Designing a nanobody against an AfsR/SARP family regulator

Target, an AfsR/SARP family transcriptional regulator from Bacillaceae (possibly one domain of it): MKWRTSKAKELFAYMLEHKNEMIYRDTILELFWPESDIDKAPKQLYTAIYTIRKTLKNYGVEGVGISSTLLSSGYKLVVENIVVDVEQWLSPPI

Starting nanobody, numbered sequentially along the chain: QVQLVESGGGLVQAGGSLRLSCAASGRGVRIEDMGWFRQAPGKERDIVAAIEWREGYTYYADSVKGRFTISRDNAKNTVYLQMNSLKPEDTAVYYCNAYVIPLSTGSATFSWGQGTQVTVSS

Predicted complex (target, then binder):
Amino acid sequence: MKWRTSKAKELFAYMLEHKNEMIYRDTILELFWPESDIDKAPKQLYTAIYTIRKTLKNYGVEGVGISSTLLSSGYKLVVENIVVDVEQWLSPPI
Amino acid sequence: QVQLVESGGGLVQAGGSLRLSCAASGRGVRIEDMGWFRQAPGKERDIVAAIEWREGYTYYADSVKGRFTISRDNAKNTVYLQMNSLKPEDTAVYYCNAYVIPLSTGSATFSWGQGTQVTVSS
């Protein structure tokens, strides 16, 4: 699977490790953008989230998506009852 | 299911402006973001701009930064693209896009509009 940025790939791998669990926005920002400007980091996070959503769609990955949470500022990678193929999703294209 | 209806495309001279609109309708879904893509003849469909529905964070392709502005009206489930300082290279079919979560399953899906033509003459 080809990723447009290494940041989006890294965030997706982190969310896969925590699949179906809510992850607070501030946790993601601290882990992935610890040194970024407070006004820029949320935009960079959205860019990465959007990149993940687009990449999964482009490769026809079904039963996997990112939803925001309604009760708190956070994201969840929702993975339905499917086999997760880490090698296919995180490996460079052939 | 969500349905997306675009409007506002047309023919404009270089340096001119257009405002695209896209209204989302449907039941049983929650919109996560909306955005605009464009496709020129013989080219791949590329991202132009996107806006996160809840927080309002935006994304812009480098080629449109400073010229295009995406905005939303959550009450109308509508996204807008204000296109200023248009160039002939902006000529394309512009597609509205939404990333939505069906309330019944929680599994996200993309929905696409039919597209609206934007033509910028020199």

All structures and binding effects here are computed predictions, not measurements.

1. Q: The binder's S107, in CDR3, hydrogen-bonds to target E80. What is the verdict on S107D?
A: Detrimental to predicted binding, so the starting nanobody remains the working design. The variant has no reliable pose. Aspartate would put a negative charge beside target E80, plausibly turning a hydrogen bond into repulsion.

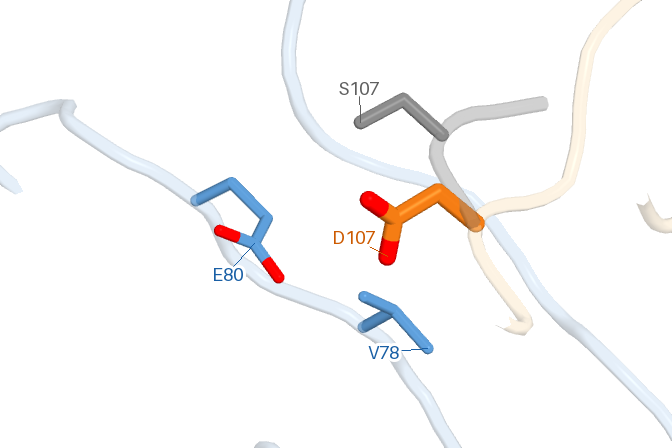
S107D beside target V78 and E80, with the old side chain gray, the new one orange and target residues blue. Each close-up shows one of several predicted models, with close polar atoms joined by dashes; the discussion ignores those that don't recur across predictions.

2. Q: Binder R54 in CDR2 hydrogen-bonds to the backbone of target S72, while Y99 in CDR3 lies against target R53 and bonds to the I66 backbone. Does R54V+Y99S favour or disfavour binding?
A: It is predicted to disfavour binding and is dropped. Its placement on the target is uncertain. Valine has no side-chain hydrogen-bond donor and serine lacks tyrosine's ring and reach, so either replacement could be responsible.

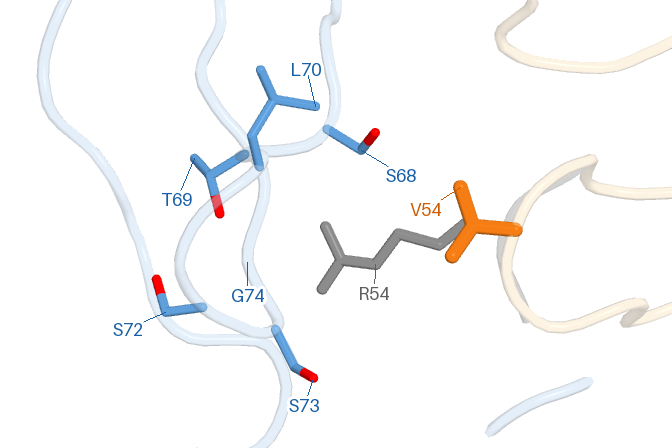
R54V, overlaid on the earlier pose, near target S68, L70 and S72.

3. Q: Binder R30 in CDR1 hydrogen-bonds to target S68 and touches L70, and Y57 in CDR2 rests on target P42 and Y46. What is the expected effect of R30F+Y57E on binding?
A: Negative. Neither replacement is kept, and no dependable pose emerges. Losing arginine's hydrogen bonds may hurt, as may putting a charge where a ring covered two largely nonpolar side chains, but the effects cannot be separated.

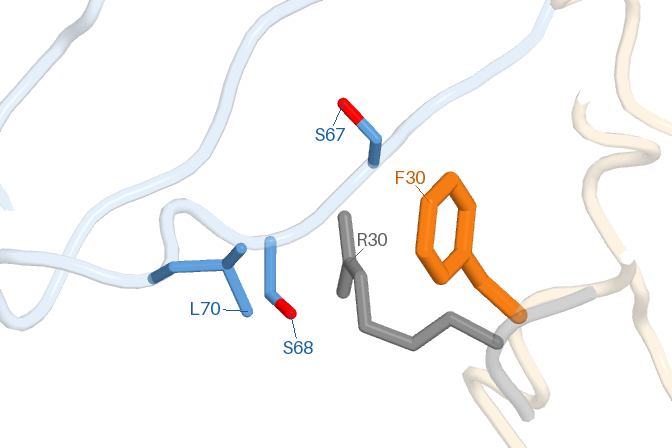
R30F, overlaid on the earlier pose, with target S67, S68 and L70.

4. Q: Binder F110 in CDR3 lies against target R53 and K57. Gain, loss or no change from F110T?
A: A predicted loss, so F110 stays. The variant cannot be placed with confidence. Arginine and lysine have long hydrocarbon stems that a flat ring can cover, and threonine is probably too small to do the same.

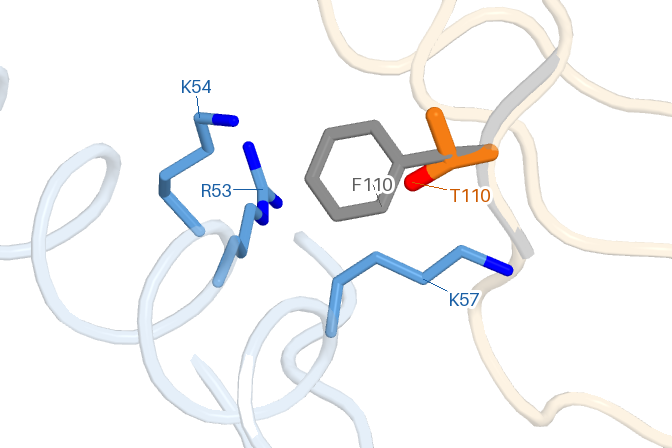
F110T, overlaid on the earlier pose, with target R53, K54 and K57.

5. Q: Binder D33 in CDR1 forms a salt bridge with target R53, hydrogen-bonds to Y46 and touches Y50. I101 in CDR3 contacts target S67. Where does D33S+I101R land relative to the working design?
A: Below it in predicted binding, and it is set aside without a trustworthy pose. The pair removes an acid and adds a base, which may suit the surroundings of target R53 poorly, though neither replacement is tested alone.

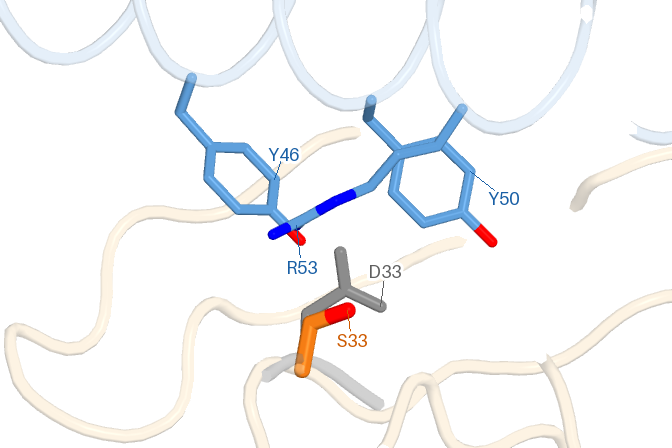
D33S with target Y46, Y50 and R53.

6. Q: Binder E32 in CDR1 forms a salt bridge with target R53, touches S67 and S68, and hydrogen-bonds to the latter's side chain and backbone. With E32D, would the binder hold on more firmly?
A: Yes, more firmly by prediction, and E32D enters the working design. The shorter acid keeps the salt bridge and the side-chain hydrogen bond. Binder Y57 gains a bond to target R25 and binder S107 meets target G63 and V64, while binder Y59 leaves target Y46. The benefit may come from these adjustments elsewhere.

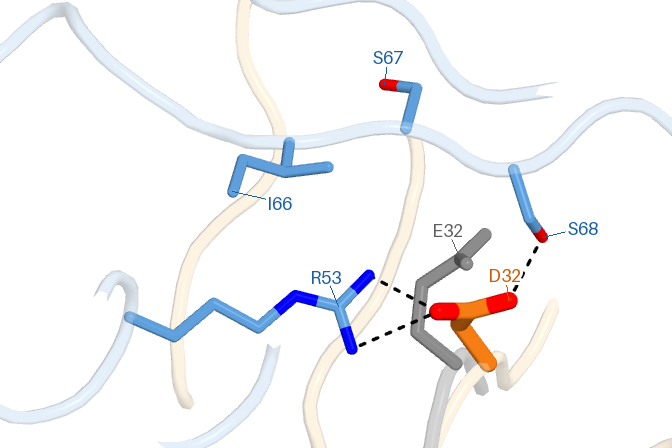
E32D with target R53, I66, S67 and S68.

7. Q: Binder E55 in CDR2 makes no lasting contact with the target. What is the verdict on E55D?
A: Detrimental in the model, so E55 stays. The pose shifts, and binder D55 and E52 both form salt bridges with target R25. However, binder Y57 loses its hydrogen bond to that arginine and its contact with target K43, and binder R54 loses a bond to the target's T69 backbone. These losses may outweigh the new charge pairs.

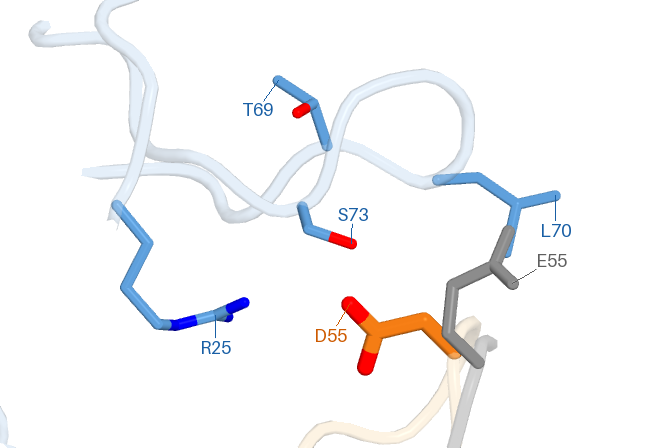
E55D near target R25, T69, L70 and S73, with the old binder overlaid on the new pose.

8. Q: Binder Y59 in CDR2 now sits against target T47 and Y50. Does Y59F favour or disfavour binding?
A: It disfavours modelled binding and is not kept. Phenylalanine retains both contacts and adds target Y46, so the local contacts do not explain the result. The tyrosine hydroxyl may suit a partly water-exposed site.

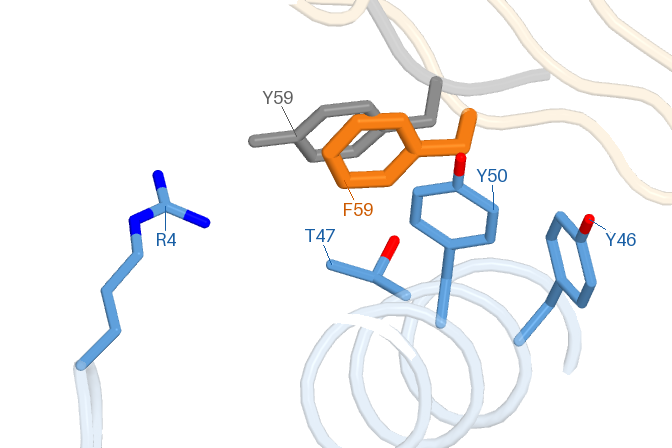
Y59F with target R4, Y46, T47 and Y50.

9. Q: Binder D32 pairs with target R53 and hydrogen-bonds to S68, and binder I101 touches target S67. What is the effect of D32Y+I101M on binding?
A: Strongly negative, as computed, and the working design is unchanged. No convincing pose is found. A bulky neutral ring cannot keep aspartate's salt bridge and may crowd the site, although the methionine could also contribute.

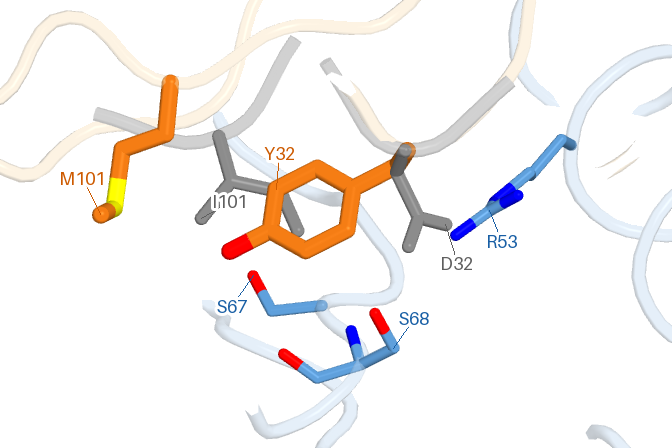
D32Y+I101M, overlaid on the earlier pose, with target R53, S67 and S68.

10. Q: In the binder's CDR3, I101 contacts target S67, and A108 only grazes the target strand from V64 to S67. Gain, loss or no change from I101E+A108F?
A: A predicted gain, and both are carried forward. E101 hydrogen-bonds to target S67, and F108 covers target V64, G65, S67 and V78. The pose shifts: binder I47 and A50 meet target Y46 and binder E52 pairs with target R25, while binder D32 gives up its bonds to target R53 and S68. The ring probably fills a largely nonpolar patch that alanine could hardly reach, but this gain belongs to the pair.

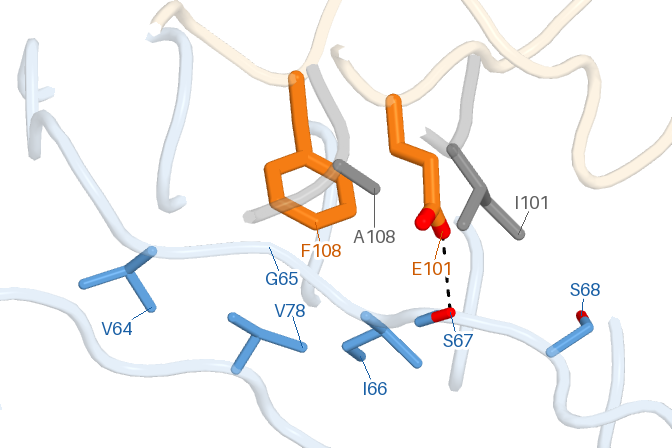
I101E+A108F with target V64, G65, S67 and V78.

11. Q: Binder T109 in CDR3 brushes target K57. Where does T109I land relative to the working design?
A: Below it, by prediction, so T109 stays. Isoleucine makes the same marginal contact, and binder Y57 loses touch with target P42. The added nonpolar surface seems to find nothing to bury itself against.

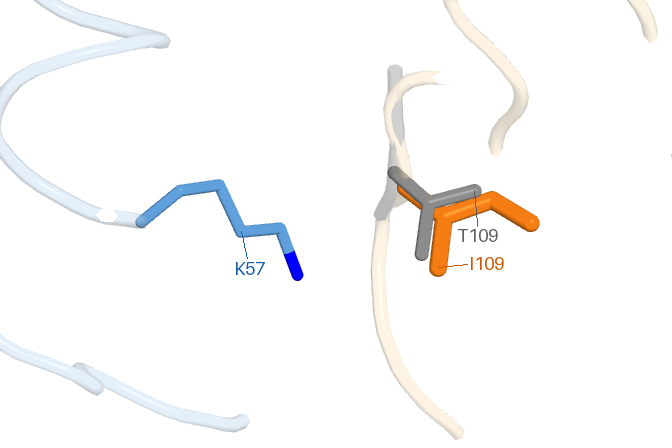
T109I beside target K57.

12. Q: Binder F108 covers target V64, G65, S67 and V78. With F108Q, would the binder hold on more firmly?
A: No, it is expected to hold far less firmly, and F108 is retained. The variant's pose is unresolved. A flexible polar amide is probably a poor substitute for a flat ring over two valines and a glycine.

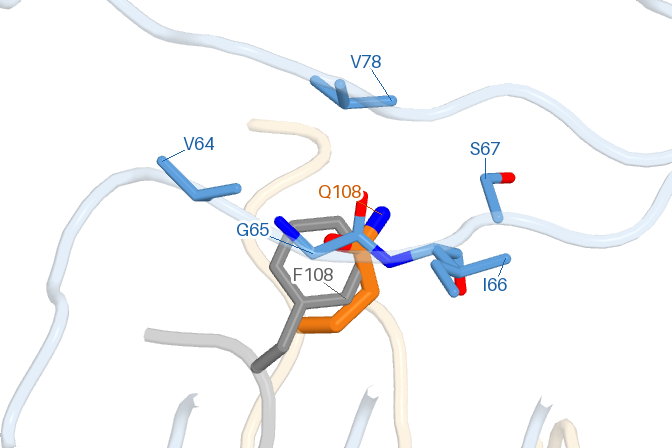
F108Q with target V64, G65, S67 and V78.

13. Q: Binder Y99 rests on target R53 and hydrogen-bonds to the I66 backbone. What is the verdict on Y99R?
A: Highly detrimental to predicted binding, so Y99 stays. With no reliable pose, the likely explanation is the lost ring together with a positive charge beside target R53. The earlier design containing Y99S also fits a need for tyrosine here.

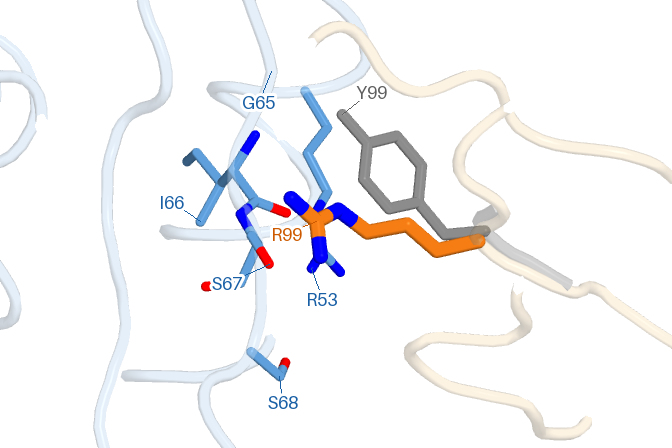
Y99R, overlaid on the earlier pose, with target R53, I66 and S67.

14. Q: In the current pose, binder E55 touches target S73 and hydrogen-bonds to it. Does E55D favour or disfavour binding here?
A: It favours binding in the model and joins the working design. D55 bonds to both the side chain and backbone of target S73 and forms a salt bridge with R25. Binder E52 trades that arginine for a bond to target S68, binder F37 meets target Y46, and the binder's F108 backbone bonds to target K57. The same replacement fares worse in design 7, which suggests that the pose adopted with I101E+A108F is what makes the shorter acid useful.

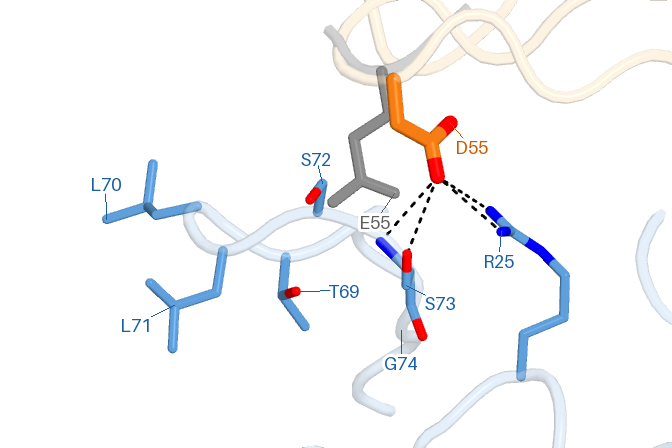
E55D with target R25 and the loop around S73.

15. Q: Binder R30 now only skims target L70. What is the predicted effect of R30N on binding?
A: Neutral. The working design keeps R30. Asparagine scarcely reaches target T69. Binder D32 gains a bond to the target's S68 backbone, while binder D55 loses its bond to the target's S73 backbone. Position 30 appears to contribute little in this pose.

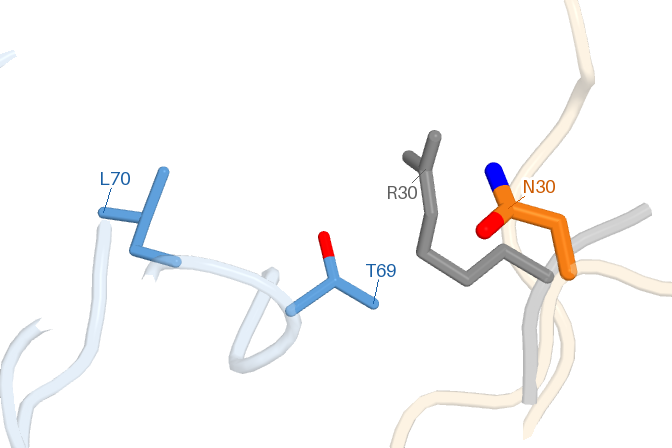
R30N near target T69 and L70.

16. Q: Binder F108 lies over target V64, G65, S67 and V78, and its backbone bonds to target K57. Gain, loss or no change from F108G?
A: A large predicted loss, so F108 stays. Glycine makes no lasting contact, and the pose shifts. Binder D32 regains target R53, but binder F37, E52 and D55 each lose a contact. Together with F108Q, this suggests that the ring anchors CDR3 and helps orient the whole nanobody.

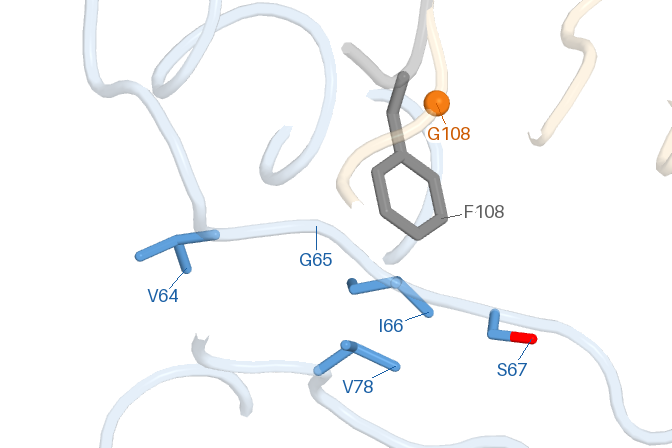
F108G with target V64, G65, S67 and V78.

The best design overall carries E32D+E55D+I101E+A108F. It is predicted to bind far better than the start, with moderate confidence in the modelled interface.

Final sequence: QVQLVESGGGLVQAGGSLRLSCAASGRGVRIDDMGWFRQAPGKERDIVAAIEWRDGYTYYADSVKGRFTISRDNAKNTVYLQMNSLKPEDTAVYYCNAYVEPLSTGSFTFSWGQGTQVTVSS

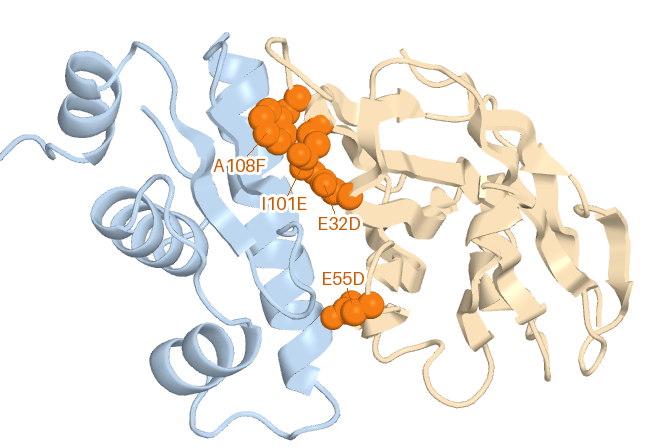
The final complex, with the target pale blue, the binder pale orange and the side chains of E32D+E55D+I101E+A108F as orange spheres.

The predictions favour a binder with aromatic side chains in CDR3: F108 over the target's V64, G65 and V78 patch, Y99 against target R53 and the I66 backbone, and F110 along target Y50, R53 and K54. Each fares worse when replaced alone. Binder F37, I47, A50 and Y59 gather around target Y46, with tyrosine preferred to phenylalanine at 59.

Around this packing, the favoured design sets acids beside basic or hydroxyl partners: binder D33 at target R53, binder D55 at target R25 and S73, and binder E101 at target S67. Of these, only D55 is tested alone, and its benefit depends on the rest of the design. Aspartate is preferred to glutamate at binder position 32 early on, although it has no steady contact in the final pose.

The predictions argue against shrinking the CDR3 rings or exchanging them for flexible polar groups, placing like charges beside target R53 or E80, and adding nonpolar bulk at binder position 109. A new salt bridge alone does not ensure better predicted binding, and a rejected replacement can deserve another look once the pose has moved.